# Designing a nanobody against an antibiotic biosynthesis monooxygenase

Target, an antibiotic biosynthesis monooxygenase from Pseudomonadota: MPGNTSKSQRIYRVDRFAVPISVRAEFLDRVRQTHEVLRTQPGFLQDMLLEQAAGNEHHIVTIVEWEDAAALAPAKVNVQAMQRKMNFDPQEFLAQNGIKAEIGNYLSI

Starting nanobody, numbered sequentially along the chain: QVQLQESGGGLVQAGGSLRLSCAASGSVSIISLMTWYRQAPGKQREWVATMLSSGMLLYASSVEGRFTLSRDNAKNTVYLQMNSLKPEDTAVYYCNLREKKRQYWGQGTQVTVSS

The two are predicted to dock like this:
């Protein structure tokens, strides 16, 4: 029924990275730049950056809470626009630096 | 406290130009994230353009090439130059400043583009 929607479901974008310590600082700079764009986007609610220090390879988790799934695609487009202006290829950066990534969208339960 | 005041809105014919100003007063950090949003009646708020804290400028695809952000740090003012205006640009334009964990909003300035 138009106009009879269930309550919106929060979407949590959760990315997990295994980051060699030698590139940690640059990796975090890139993450902070991305999150600055995300914070301006309609539907953004909050974010967290978390780190588990583990010797030569740190595990970094980024969490972004969105009002609902409709917010995700426009935000991705605008992050990509920022990356193009910086001549930054995130896939190439991850591969060249041996950074493993696991990306997922989660619903609130 | 930070206060934002938008100005520069008005009525203009399609193809015309306007320059919006967002003046910040109060305890403002120069490391600030400045964003313009707009909202037409009955529609959701739309992101228009952002000046990132680094000074990098980002624009929504609907306005890129027509709108330009600039800044006068001495006046704590951000400008939105709007060229080649279209009727669909009609909206109340709001500036937003995000500083640390706080957001500040102006009261908005009306832009009306007649065909």
């Amino acid at each position: 029924m138009p106009g009879n929607t269930s309550k919106s479901q929060r979407i949590y974008r959760v990315d997990r990275f295994a980051v060699p310590i030698s590139v940690r600082a640059e990796f975090l700079d890139r993450v902070r730049q991305t999150h600055e764009v995300l914070r301006t986007q309609p539907g953004f609610l909050q974010d967290m950056l978390l780190e588990q220090a583990a010797g030569n390879e740190h595990h970094i988790v980024t969490i972004v809470e969105w009002e609902d799934a409709a917010a995700l695609a426009p935000a991705k487009v605008n992050v990509q626009a920022m990356q193009r202006k910086m001549n930054f290829d995130p896939q190439e950066f991850l591969a060249q630096n041996g950074i493993k990534a696991e990306i997922g969208n989660y619903l609130s339960i | 406290q930070v206060q934002l005041q938008e100005s520069g809105g008005g009525l203009v014919q399609a193809g015309g130009s306007l320059r919006l100003s967002c003046a910040a007063s109060g305890s403002v950090s120069i490391i600030s994230l400045m964003t313009w949003y707009r909202q037409a009646p009955g529609k959701q708020r739309e992101w228009v353009a952002t000046m990132l804290s680094s000074g990098m400028l980002l624009y929504a695809s609907s306005v890129e090439g027509r709108f330009t952000l600039s800044r006068d740090n001495a006046k704590n003012t951000v400008y939105l130059q709007m060229n080649s205006l279209k009727p669909e640009d009609t909206a109340v334009y709001y500036c937003n400043l995000r500083e640390k964990k706080r957001q500040y909003w102006g009261q908005g300035t009306q832009v009306t583009v007649s065909s």

All structures and binding effects described here are computed predictions, not measurements.

## CDR3 and its surroundings

Is there any binding penalty from Q103K? Yes, a large one is predicted. Neither side chain at binder position 103 holds a steady target contact. However, binder R98 loses its hydrogen bond to the backbone of target R39, and the two arginines' positive charges end up close together, so the harm may be indirect. The starting design remains the parent, the best design so far.

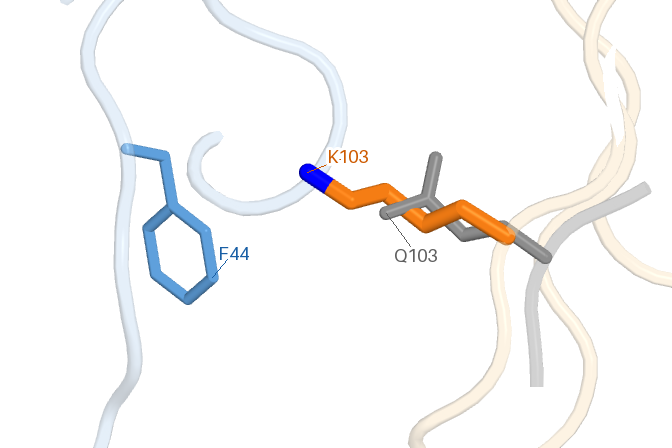
Q103K near target F44, with the old side chain gray, the new one orange and target residues blue. Here and below, any dashes link polar atoms that lie close in one sampled model; the text counts only contacts that most of the models share.

## CDR2 and its neighbours at the E36–T40 helix

What does S53E do to binding? It greatly impairs predicted binding. In the parent, S53 hydrogen-bonds to target E36 through both backbone and side chain, whereas the variant cannot be placed reliably. Trading a hydroxyl for a negative charge beside another glutamate probably causes repulsion.

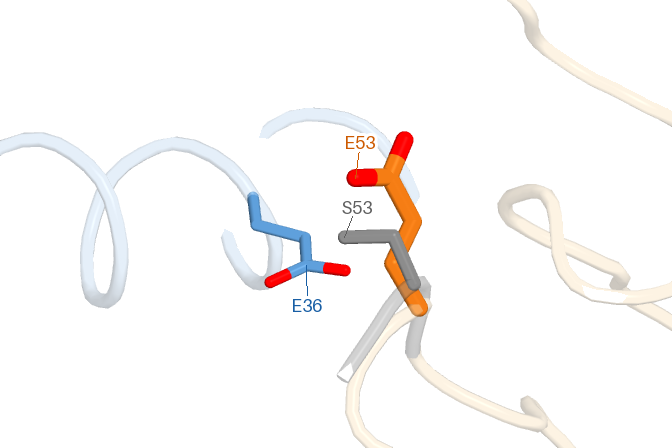
S53E beside target E36.

Is the T50S variant a better binder than the parent? Yes, it is predicted to be better. Serine still rests against target T40, and binder framework residues Y37 and W47 now pack there too. Removing a methyl group may let these aromatic rings settle closer. T50S is carried forward.

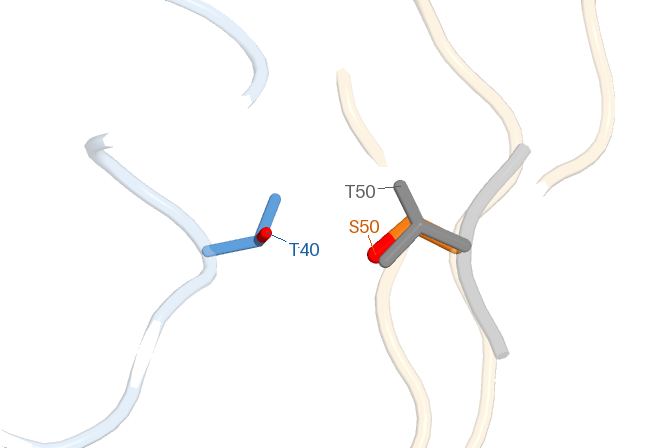
T50S beside target T40.

Could S50I/L57F boost binding? No, predicted binding falls sharply, and no dependable pose emerges. The parent's S50 lies against target T40, where isoleucine may be too bulky. Binder L57 bonds to target K85 through its backbone, which phenylalanine could in principle also do, but the two effects cannot be separated.

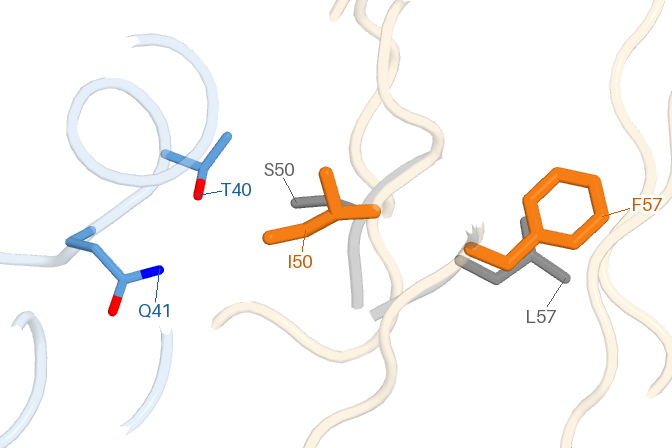
S50I/L57F with target T40 and Q41.

Does S50Y carry a binding penalty? Yes, a heavy one is expected. Serine fits against target T40, but with tyrosine the binder finds no convincing placement. A large ring probably lacks room in a spot already shared with binder Y37 and W47.

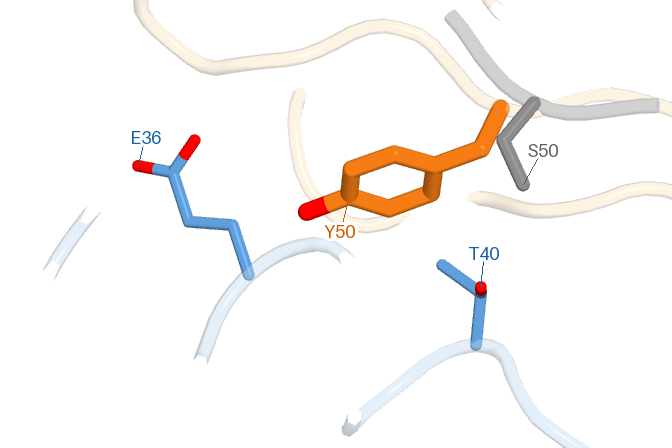
S50Y with target E36 and T40.

How does T35D affect binding? It weakens modelled binding severely. The parent's T35, in CDR1, only grazes target T40, yet the variant has no reliable pose. Aspartate may bring a charge to a sheltered position that offers nothing to balance it.

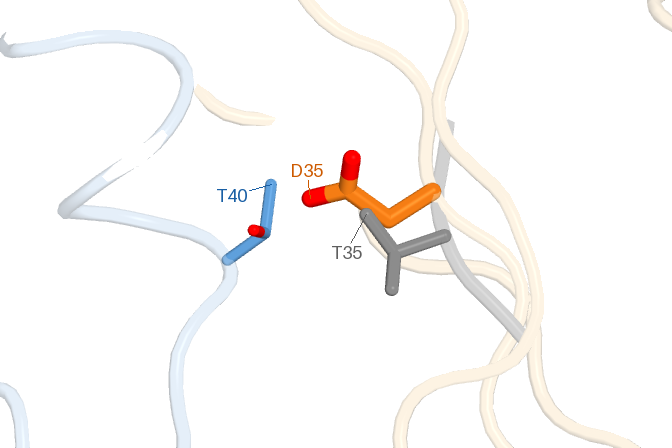
T35D near target T40.

Does S50G/S53R make a better binder than the parent? No, it is predicted to be far poorer, and its placement is uncertain. Glycine removes the side chain that meets target T40, and arginine replaces the hydroxyl that bonds to target E36. Offering E36 an opposite charge is not enough in this pair, though either mutation could cause the loss.

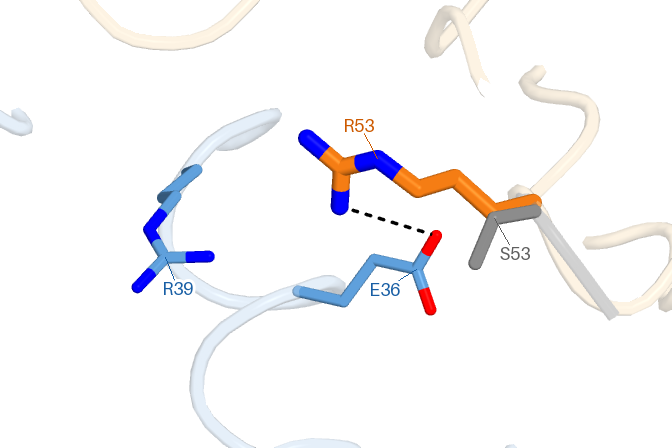
S53R with target E36 and R39.

## CDR2 across both target helices, and CDR3 at R39

Could L58I strengthen binding? No, predicted binding stays about level. Binder L58 reaches target V37, M82 and K85, while isoleucine keeps only V37, and binder R98 loses its bond to the backbone of target R39. The contacts do not explain why these losses cost so little. The parent keeps L58.

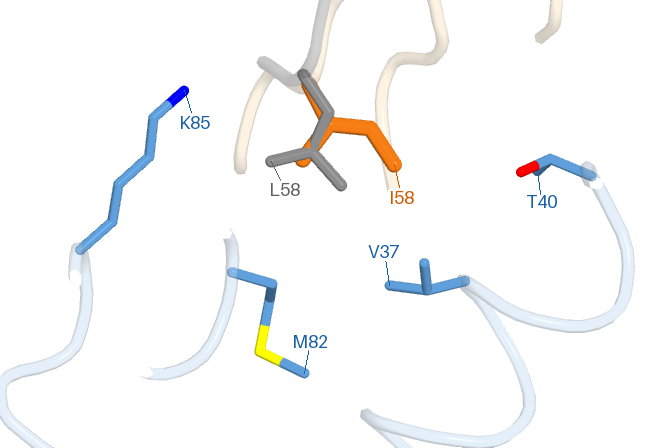
L58I among target V37, T40, M82 and K85.

Is there a penalty for L52H/S53H/L57N/R98Q? Yes, the computed penalty is large, and the binder sits differently. Its residue 52 leaves target E36 and V37 for V77 and A81, while positions 53 and 57 lose their hydrogen bonds to target E36 and K85. Binder residue 98 moves from target R39 and F44 to lie against P42, bonding to N78 and the T40 backbone. These new contacts apparently do not make up for the old ones.

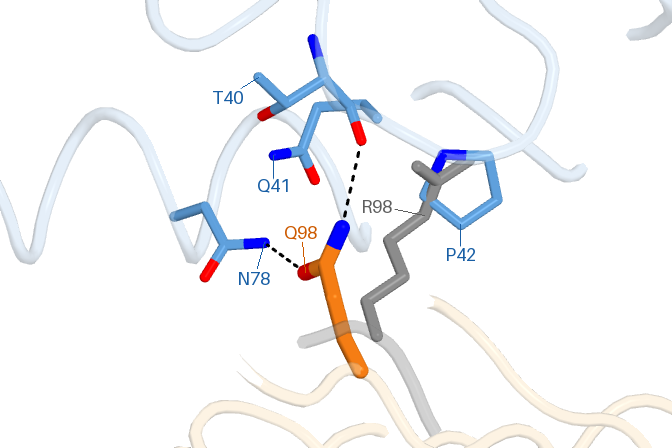
R98Q with target T40, Q41, P42 and N78, the old binder overlaid on the new pose.

What happens to binding with L52A/S53T/L58F/R98S? It is predicted to drop steeply, with no trustworthy pose. Alanine shortens the leucine that covers target E36 and V37, and serine shortens the arginine that reaches target R39 and F44. Phenylalanine adds bulk by target V37, M82 and K85, while threonine keeps a hydroxyl at binder position 53. Lost packing is a plausible cause, but no single mutation can be blamed.

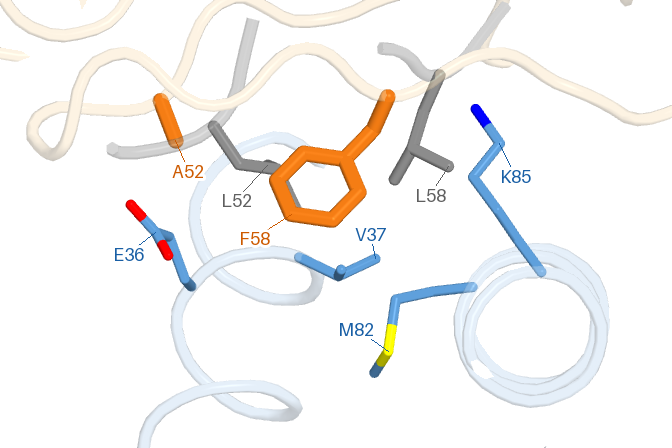
L58F and L52A with target E36, V37, M82 and K85.

Is S50G/S53L/L57F/R98L an improvement on the parent? No, it is modelled as a much poorer binder with no clear placement. In the parent, these positions meet target T40, E36, K85 and R39, respectively. Leucine side chains cannot make the hydrogen bonds that binder S53 and R98 supply, which may contribute to the loss.

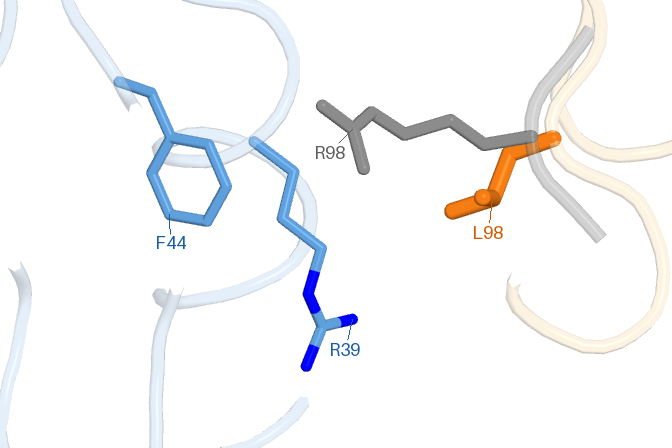
R98L with target R39 and F44, the variant overlaid on the earlier design's pose.

Could I31K/S50T/S53T/M56L boost binding? Yes, predicted binding improves. Binder T53 preserves the backbone and side-chain bonds to target E36 and adds packing against it. L56 touches target M82, K85 and M86 as methionine does, the restored T50 stays against target T40, and position 31 has no lasting contact before or after.

Elsewhere, binder L52 gains target M82, and framework E64 forms a salt bridge with target K85, although binder L58 loses touch with that lysine. The added packing and charge pairing may explain the gain, but the credit belongs to the set. All four mutations enter the parent.

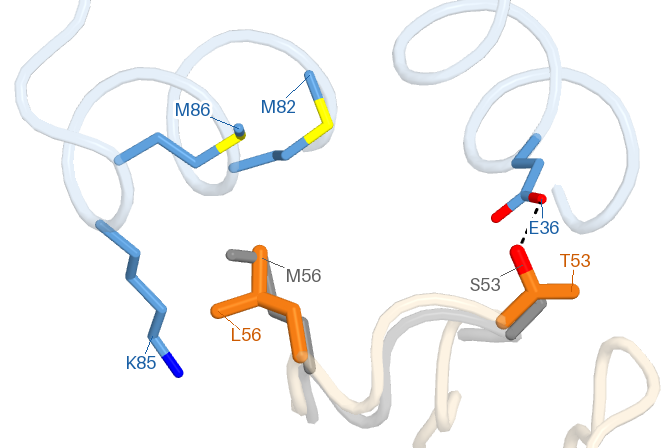
M56L and S53T with target E36, M82, K85 and M86.

Does L56F/R98Y cost any binding? Yes, a great deal in the prediction. F56 keeps the same neighbours, target M82, K85 and M86, but binder L52 loses M82 and binder L57 loses its backbone bond to K85. Y98 lies against target R39 and F44 without arginine's bond to the R39 backbone. A new bond from binder K101 to the backbone of target D47 seems too little compensation.

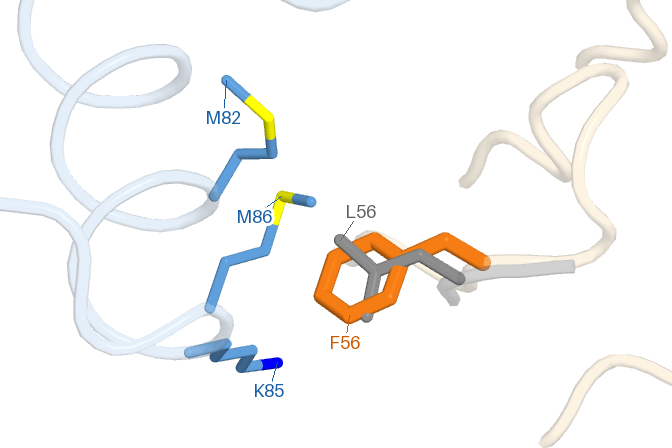
L56F with target M82, K85 and M86.

What does R98Y do by itself? It strongly impairs predicted binding and leaves the pose unresolved. The parent's R98 both lies against target R39 and bonds to its backbone. Tyrosine probably cannot reproduce that bond, and this parent appears to depend on it.

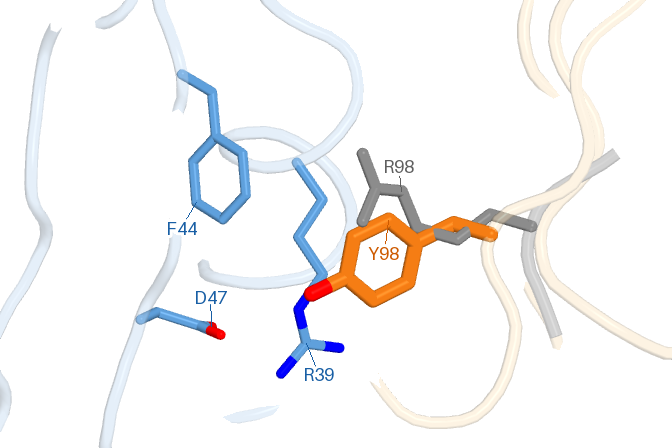
R98Y with target R39, F44 and D47.

Does T50L/L52Y/L56F/Y59L bind better than the parent? No, it is expected to bind far worse, and it cannot be placed with confidence. Larger side chains arrive at binder position 50, facing target T40, and at 52 and 56, which both touch target M82. Crowding is a reasonable guess, though replacing binder Y59, which only brushes target K85, may also matter.

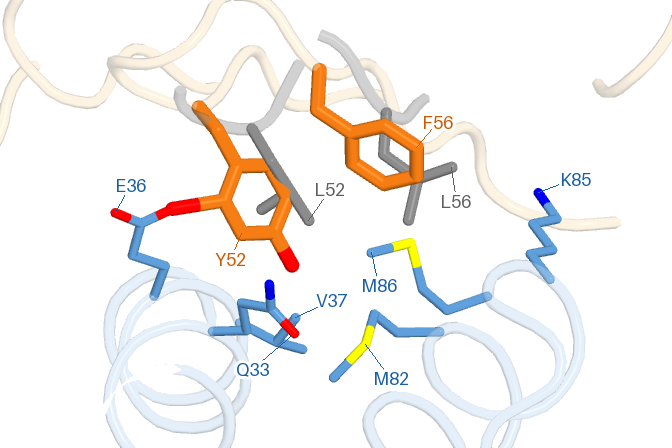
L52Y and L56F with target Q33, E36, V37, M82, K85 and M86.

## CDR1 and CDR3 around the contact surface

Could M34P/K100D enhance binding? Yes, it is predicted to do so. Neither position contacts the target steadily before or after, and binder L33 even loses its packing against target T40, so the contacts do not explain the gain. A change in loop shape or overall charge is possible. Both mutations are carried forward.

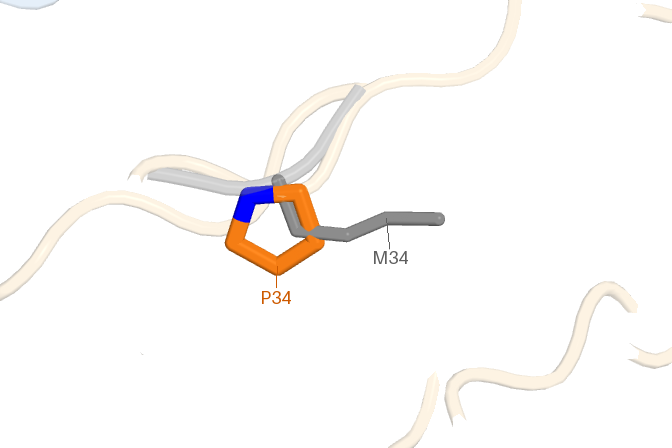
M34P, with no target residue close enough to be drawn.

Is there any penalty from R98Y/Q103K? None to speak of is predicted, and no bonus either. Y98 sits against target R39 and F44 but gives up the bond to the R39 backbone. Binder position 103, previously without a steady contact, now supplies that bond through lysine, and binder L58 regains target K85.

This handover may explain why two mutations that each harm an earlier parent are tolerated together, although M34P/K100D is now present too. The parent stays unchanged.

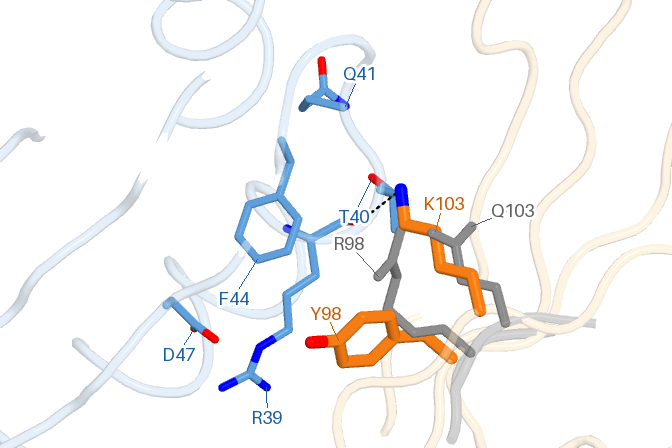
R98Y/Q103K with target R39, T40, Q41, F44 and D47.

## The whole interface

The best design carries I31K/M34P/S53T/M56L/K100D, with position 50 back at its original threonine. It is predicted to bind far better than the start, and its modelled interface is confident.

Final sequence: QVQLQESGGGLVQAGGSLRLSCAASGSVSIKSLPTWYRQAPGKQREWVATMLTSGLLLYASSVEGRFTLSRDNAKNTVYLQMNSLKPEDTAVYYCNLREDKRQYWGQGTQVTVSS

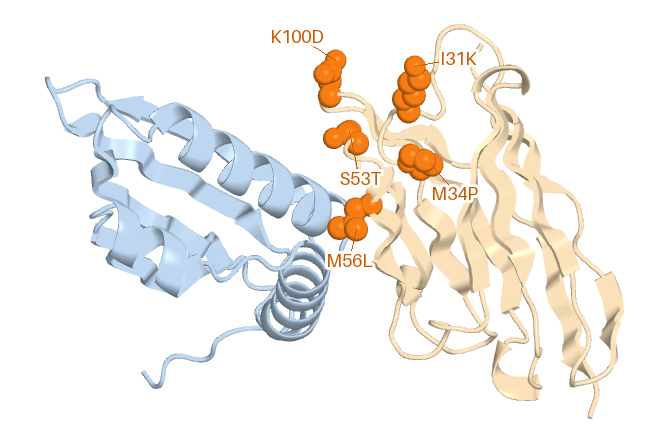
The final complex, with the target pale blue, the binder pale orange and the side chains that differ from the start as orange spheres.

At the target's E36–T40 helix, the predictions favor a small hydroxyl side chain, serine or threonine, at binder position 53 to bond with target E36, and another at 50 to fit against target T40. They also favor a hydrogen-bond donor for the backbone of target R39, usually binder R98, although the L58I variant loses that bond at no clear cost. Framework Y37 bonds to the target T40 backbone and W47 rests on target P42 and N78; neither is tested by mutation.

Across target V37, M82, K85 and M86, the favored surface is aliphatic, with leucines at binder positions 52, 56 and 58, and isoleucine tolerated at 58. The binder's L57 backbone and E64 side chain hold target K85.

The predictions argue against acidic residues at binder positions 35 and 53, a large ring at 50, and replacing R98 without another donor. Aromatic residues at 52 and 56–58 also fare poorly, but appear only in combinations, so that warning is less certain.